Q: How does a binder grip a site that mixes acidic loops, histidines, basic side chains and aromatic rings? The target is a cupin-superfamily mannose-6-phosphate isomerase from Zetaproteobacteria.

Target: MKIIETERVEPEGLSHDPNIMKRILFHEGELPGSVRFSHALFKPGQRASAHLHEDLHEIFYILVGSGTIVINGERHGIKGGSCIRIDPGEEHELINSGQEDLAVIYFGLEG

Starting 75-residue minibinder: MTVDEALAEIRRLLQEAERELAAGDGQVAFDFEQRASRLMHDVSRDPRLTDGERARFRRESKALMRPVPSELRDL

Predicted starting complex, target first:
Amino acid sequence: MKIIETERVEPEGLSHDPNIMKRILFHEGELPGSVRFSHALFKPGQRASAHLHEDLHEIFYILVGSGTIVINGERHGIKGGSCIRIDPGEEHELINSGQEDLAVIYFGLEG
Amino acid sequence: MTVDEALAEIRRLLQEAERELAAGDGQVAFDFEQRASRLMHDVSRDPRLTDGERARFRRESKALMRPVPSELRDL
């Protein structure tokens, strides 16, 4: 059993955009088949630039805020309560297109 | 490109990504990893591969990704 208080985890930048703050809640290897389980905070206008993972499914759950996710070039609106599954090879870009902070839980699954 | 050539290039790109990550160049490391991932994507869908070649490529390229640091497989 492990309980994490997100606000007590030191934030760090995303690997490819150090201005987007993330907090890793469970590290690689803590959950069988998972890469990481993380919280990220996007300020208005921030985005995780378009990319893909050929070896992972990825799950995003929106905690608060609103924005846009672009999947294979198609734009989709997202808000608190939205849950998104990205399949392997699907190019995606997560964008805070709103005026408030966008908070998301995300994790990858191998396979 | 053959399956062997594609696997060798993916391995090279992932090695470059790991070197750049260790050097503190996270964005450059991510760019190398993305080049490897896009090559995996393209080769996996190449209609000129036989079913056996495609299955081998998917198995072996997935094995190459297993040791990659999780920082390179981020949001």
């Amino acid at each position: 059993m492990k309980i994490i208080e997100t606000e007590r985890v030191e934030p760090e930048g995303l690997s490819h955009d150090p201005n987007i703050m993330k907090r890793i809640l469970f590290h690689e290897g803590e959950l069988p088949g998972s890469v990481r389980f993380s919280h990220a905070l996007f300020k208005p206008g921030q985005r995780a630039s378009a990319h893909l993972h050929e070896d992972l499914h990825e799950i995003f759950y929106i905690l608060v805020g609103s924005g846009t996710i672009v999947i294979n070039g198609e734009r989709h609106g997202i808000k608190g309560g939205s849950c998104i599954r990205i399949d392997p090879g699907e190019e995606h870009e997560l964008i805070n297109s709103g005026q408030e902070d966008l908070a998301v839980i995300y994790f990858g699954l191998e396979g | 490109m053959t399956v062997d050539e594609a696997l060798a290039e993916i391995r090279r790109l992932l090695q470059e990504a790991e070197r750049e990550l260790a050097a503190g160049d996270g964005q450059v490391a991510f760019d190398f990893e993305q080049r490897a991932s896009r090559l995996m994507h393209d080769v996996s869908r190449d209609p000129r591969l036989t079913d056996g070649e495609r299955a081998r490529f998917r198995r072996e390229s997935k094995a190459l990704m297993r040791p990659v640091p999780s920082e390179l497989r981020d949001l």

A: It has to match both charge and shape. All structures and binding changes here are computed predictions, not observations. Each step makes substitutions in the parent, the best design so far.

Q: Binder H41, on helix 2, hydrogen-bonds to target E54 and rests against G89. Would H41->Q raise or lower binding?

A: Lower it, the predictions say. Glutamine bonds to the target's G89 backbone instead, and binder R45 loses its salt bridge to target E54. Poorer pairing with that acid may be the cost.

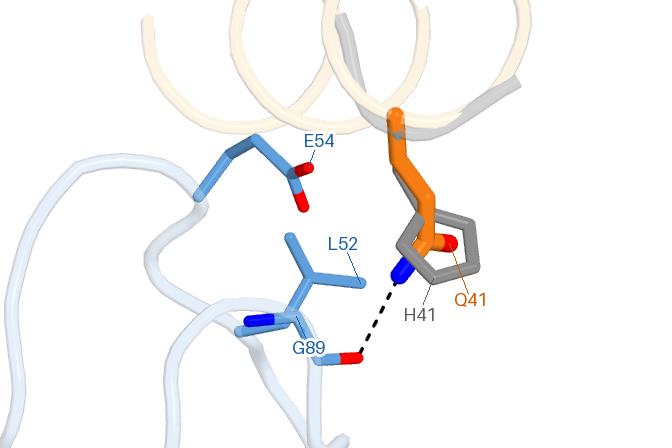
H41->Q, with the old side chain gray, the new one orange, and target L52, E54 and G89 blue. Only one of the repeated predictions is pictured each time, with dashes for its possible hydrogen bonds; the discussion ignores those that don't recur across predictions.

Q: Binder K62, on helix 3, grazes target G111. What does K62->S do to binding strength?

A: It is predicted to weaken it. Serine only brushes target D55. Losing a positive charge near an acidic loop may matter.

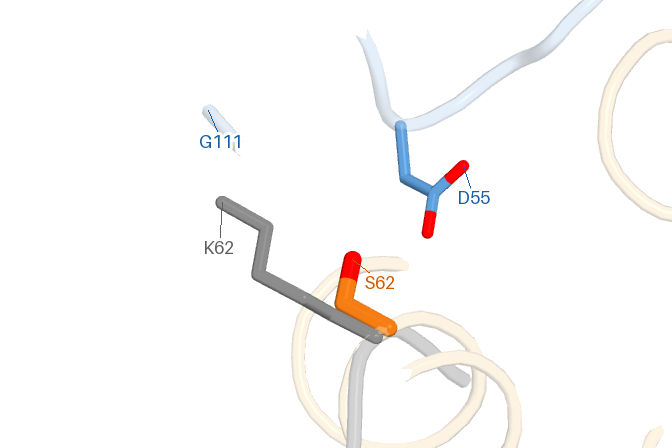
K62->S with target D55 and G111.

Q: Binder R45 pairs with target E54. In the binder's tail, D74 pairs with target K22 and R36 and hydrogen-bonds to H51, H53 and Y106. Does R45->Q + D74->E loosen the hold?

A: No, the modelled hold is about the same, and the parent stays. Glutamine makes no stable contact, while glutamate keeps target K22, R36 and Y106. A new backbone hydrogen bond from binder L75 to target E58 may offset the losses.

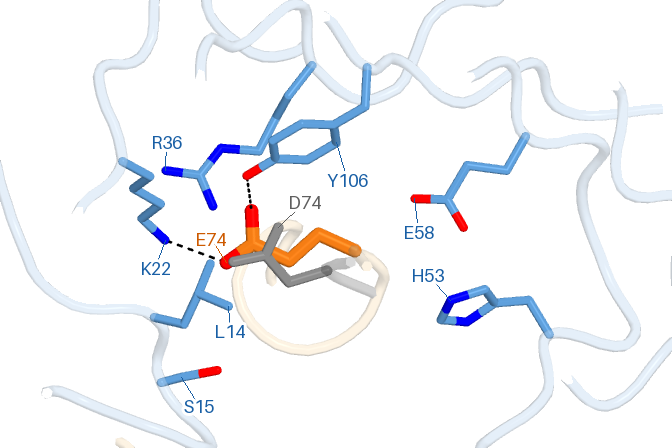
D74->E with target K22, R36, H53, E58 and Y106.

Q: Binder M65 touches target D55, while binder R73 pairs with target D55 and E110 and lies against V35 and L56. Would M65->F + R73->V raise or lower binding?

A: Lower it, by prediction. No reliable bound arrangement emerges. Removing arginine's salt bridges is a plausible cause, but neither substitution is tested alone.

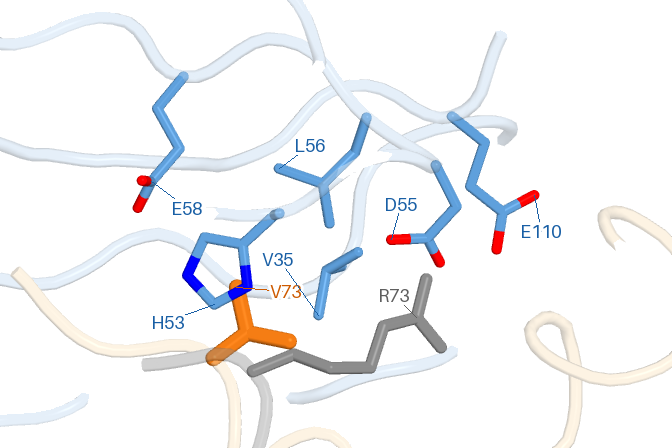
R73->V with target V35, D55, L56 and E110.

Q: Binder F30, on helix 2, sits against target H16 and H51. What should F30->H do to binding?

A: It is expected to strengthen it, and this becomes the parent. Histidine keeps only target H16. Binder L75 gains contact with target A48, while binder E71 loses its backbone bond to target S15. These shifts don't clearly explain the gain.

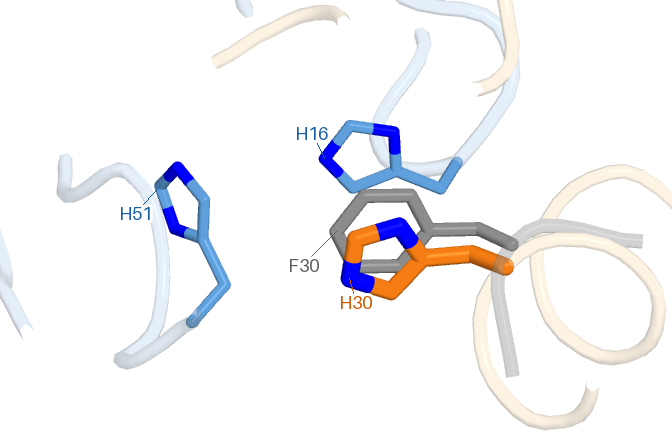
F30->H with target H16 and H51.

Q: Binder M40 touches target E54, and binder R73 now pairs with target E28, D55 and E110. Does M40->A + R73->E reduce the hold?

A: Yes, the predicted hold falls sharply, with no dependable placement. Glutamate among those acids would presumably be repelled, though losing methionine's packing may contribute.

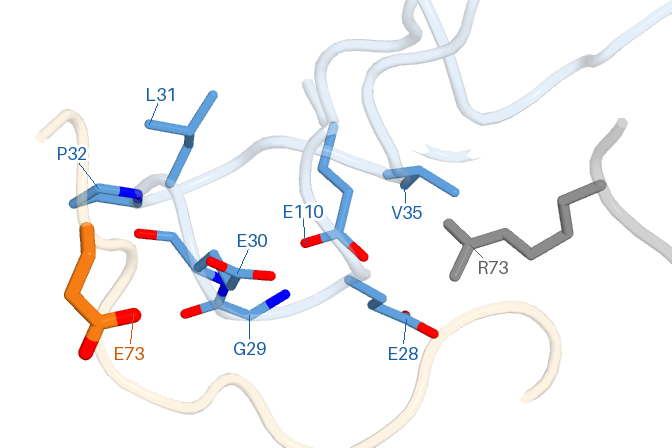
R73->E overlaid on the parent's pose, with target E28, V35 and E110.

Q: Binder G26 skims target S15 and H16. Would G26->A move binding up or down?

A: Down, in the predictions. Alanine presses on target S15, and hydrogen bonds form to that loop, but binder L75 loses target A48. The added methyl may shift how the binder sits.

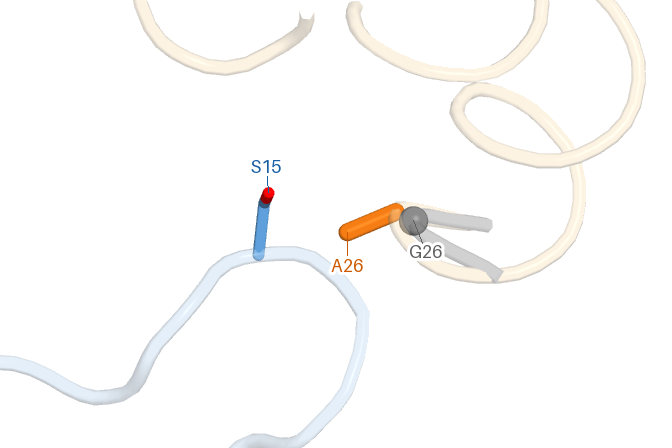
G26->A with target S15.

Q: Binder S37 lightly touches target L52 and E54, and binder R45 pairs with that same E54. What would you expect from S37->V + R45->Y?

A: Much weaker predicted binding. Valine contacts target L52, H53 and E54, tyrosine loses the salt bridge, and binder D74 loses its bond to target H53. Valine may crowd this loop, but its effect isn't isolated.

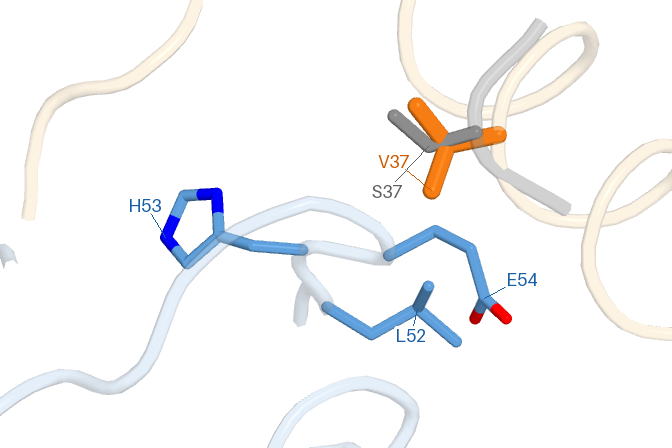
S37->V with target L52, H53 and E54.

Q: Binder R38 lies against target L52 and pairs with E91, while binder R73 pairs with target E28, D55 and E110. Does R38->I + R73->K weaken the hold?

A: Yes, the computed hold drops greatly. Isoleucine loses target E91 and scarcely reaches L52, while lysine keeps target D55 and E110 but loses E28. Either substitution could be responsible.

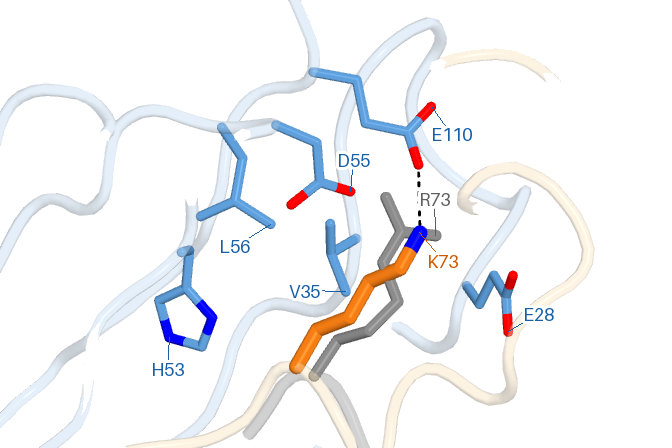
R73->K with target E28, D55 and E110.

Q: Binder H30 touches target H16, and binder H41 bonds to target E54 and touches G89. Would H30->Y + H41->R raise or lower binding?

A: Lower it, as modelled. Tyrosine keeps target H16. Arginine lies against target L52, E54 and G89 without the hydrogen bond, which may explain the loss.

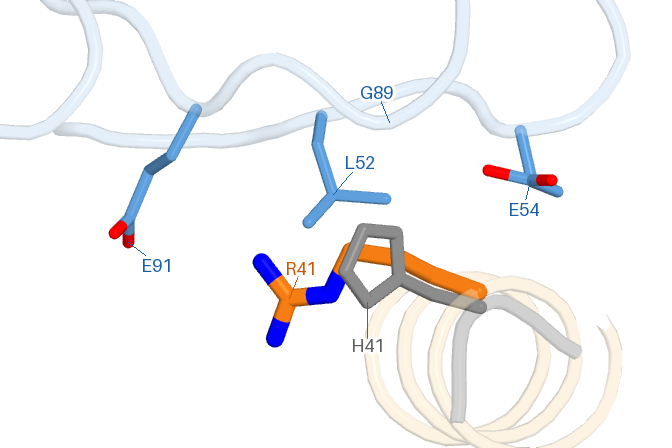
H41->R with target L52, E54 and G89.

Q: Binder I10, on helix 1, has no lasting target contact, and binder K62 grazes target G111. How would I10->V + K62->R affect binding strength?

A: It is predicted to strengthen it, and both substitutions carry forward. Valine stays off the interface, while arginine hydrogen-bonds to the target's E54 backbone and rests on D55. Arginine's reach is the likelier explanation, though valine could help within the fold.

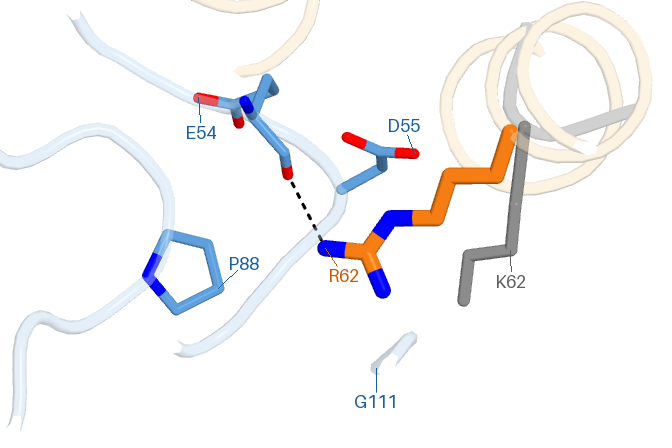
K62->R with target E54, D55 and G111.

Q: On helix 3, binder R58 has no stable target contact, and binder R66 brushes target E28 and E110. Does R58->W + R66->K loosen the hold?

A: Yes, the predicted hold is far weaker. Without a reliable bound structure, the contacts can't say why.

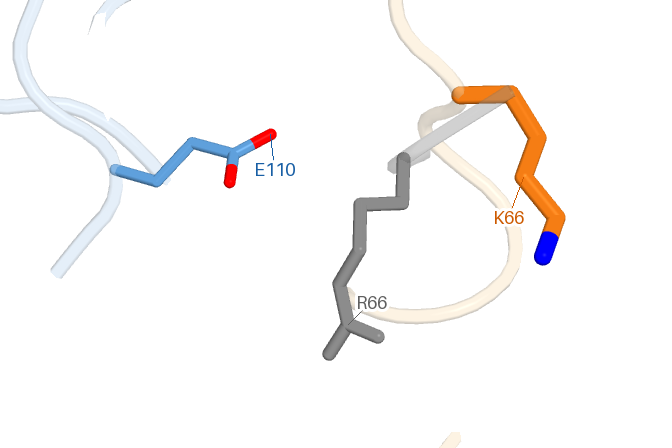
R66->K overlaid on the parent's pose, with target E110.

Q: Binder Q27 now just skims target S15 and H16. Would Q27->M raise or lower binding?

A: Lower it greatly, by prediction, leaving the binder's placement uncertain. A long nonpolar side chain may fit poorly beside this polar loop.

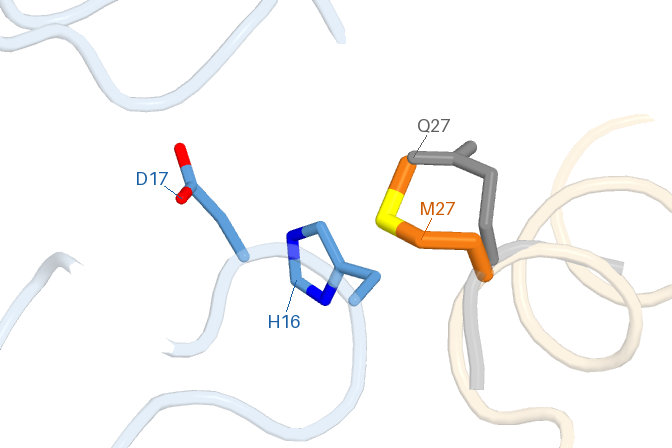
Q27->M overlaid on the parent's pose, with target H16 and D17.

Q: Binder P67 makes no lasting contact, while binder S70 touches target E28 and hydrogen-bonds to R36. What should P67->G + S70->A do to binding?

A: It is expected to strengthen it, making this the parent. Glycine stays clear of the target, and alanine touches target E28 and R36 without hydrogen bonds. Binder R66 settles on target E110 and binder E71 bonds to target S15, though binder D74 loses its bond to target H53. Removing proline may let the tail resettle, but the credit can't be divided.

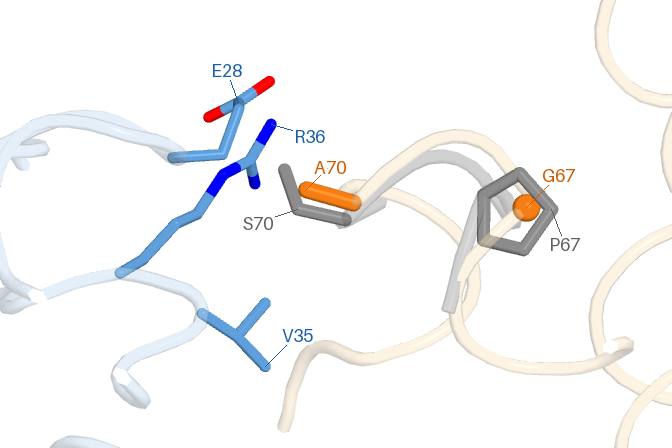
P67->G + S70->A with target E28, V35 and R36.

Q: Binder R38 still lies on target L52 and pairs with E91. Does R38->Y reduce the hold?

A: No, the computed hold is essentially unchanged, so the parent stays. Tyrosine touches both target residues and hydrogen-bonds to E91, apparently making up for the salt bridge.

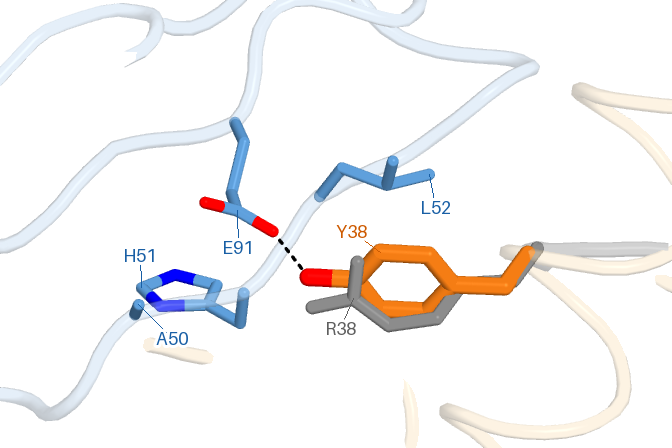
R38->Y with target L52 and E91.

Q: Binder H30 rests on target H16, and binder S44 grazes target E54. Would H30->Y + S44->V move binding up or down?

A: Down, in the predictions. Tyrosine adds contact with target H51, and valine still only grazes E54. Binder H41 loses its hydrogen bond to target E54, a plausible cause that can't be pinned on either substitution.

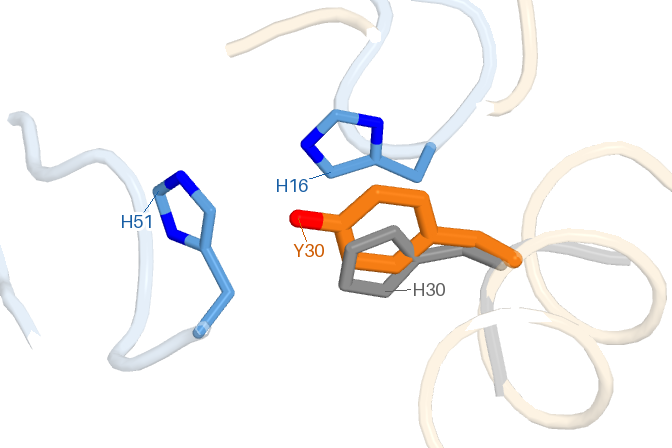
H30->Y with target H16 and H51.

Q: Binder Q27 lightly touches target S15 and H16. What would Q27->A do to binding strength?

A: Probably nothing, as modelled, and the parent stays. Alanine keeps the same faint contacts. The amide therefore seems dispensable, suggesting that methionine's trouble lies in its nonpolar bulk.

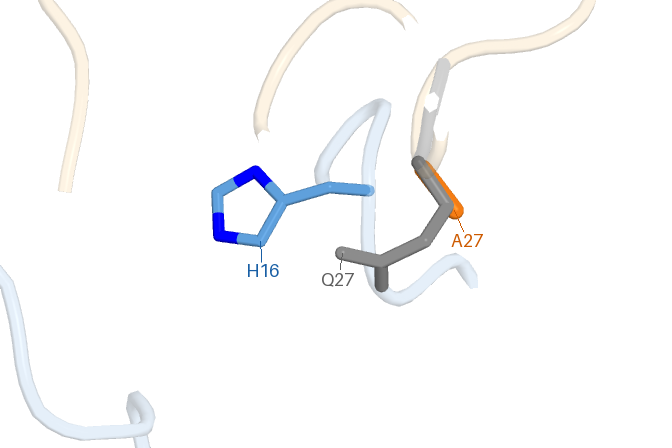
Q27->A with target H16.

Q: Which design comes out best overall?

A: The one carrying I10->V + F30->H + K62->R + P67->G + S70->A. It is predicted to bind far better than the start, with a confidently modelled interface.

Final sequence: MTVDEALAEVRRLLQEAERELAAGDGQVAHDFEQRASRLMHDVSRDPRLTDGERARFRRESRALMRGVPAELRDL

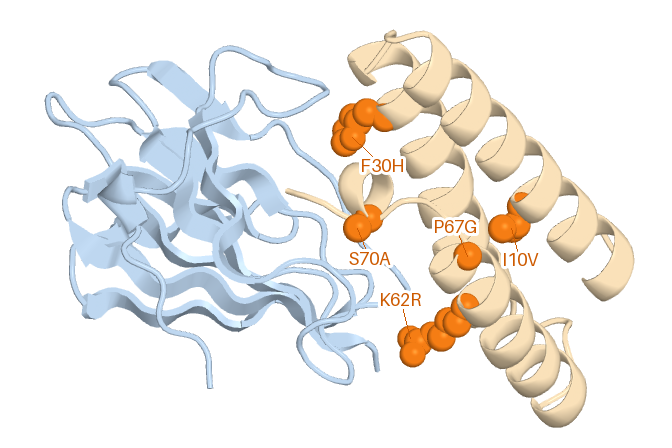
The final complex, with the target pale blue, the binder pale orange, and side chains that differ from the start as orange spheres.

Q: What does this target want from a binder?

A: The predictions favor hydrogen-bond donors and positive charge facing its acids: binder H41 and R62 at target E54 and D55, and binder R73 at target D55 and E110. Binder position 38 accepts arginine or tyrosine, both able to cover target L52 and reach E91. Beside target H16, histidine is favored over phenylalanine at binder position 30.

In and near the binder's tail, they favor G67 and A70 as a pair. Binder E71 and D74 supply acids for target K22 and R36, while binder L75, never varied, nestles among target F42, A48, F60 and Y106.

They disfavor alanine at binder position 26, methionine at 27, glutamine at 41 and serine at 62. Replacing binder R73, or introducing Y30, V37, I38 or W58, also looks risky, although that evidence comes only from paired substitutions.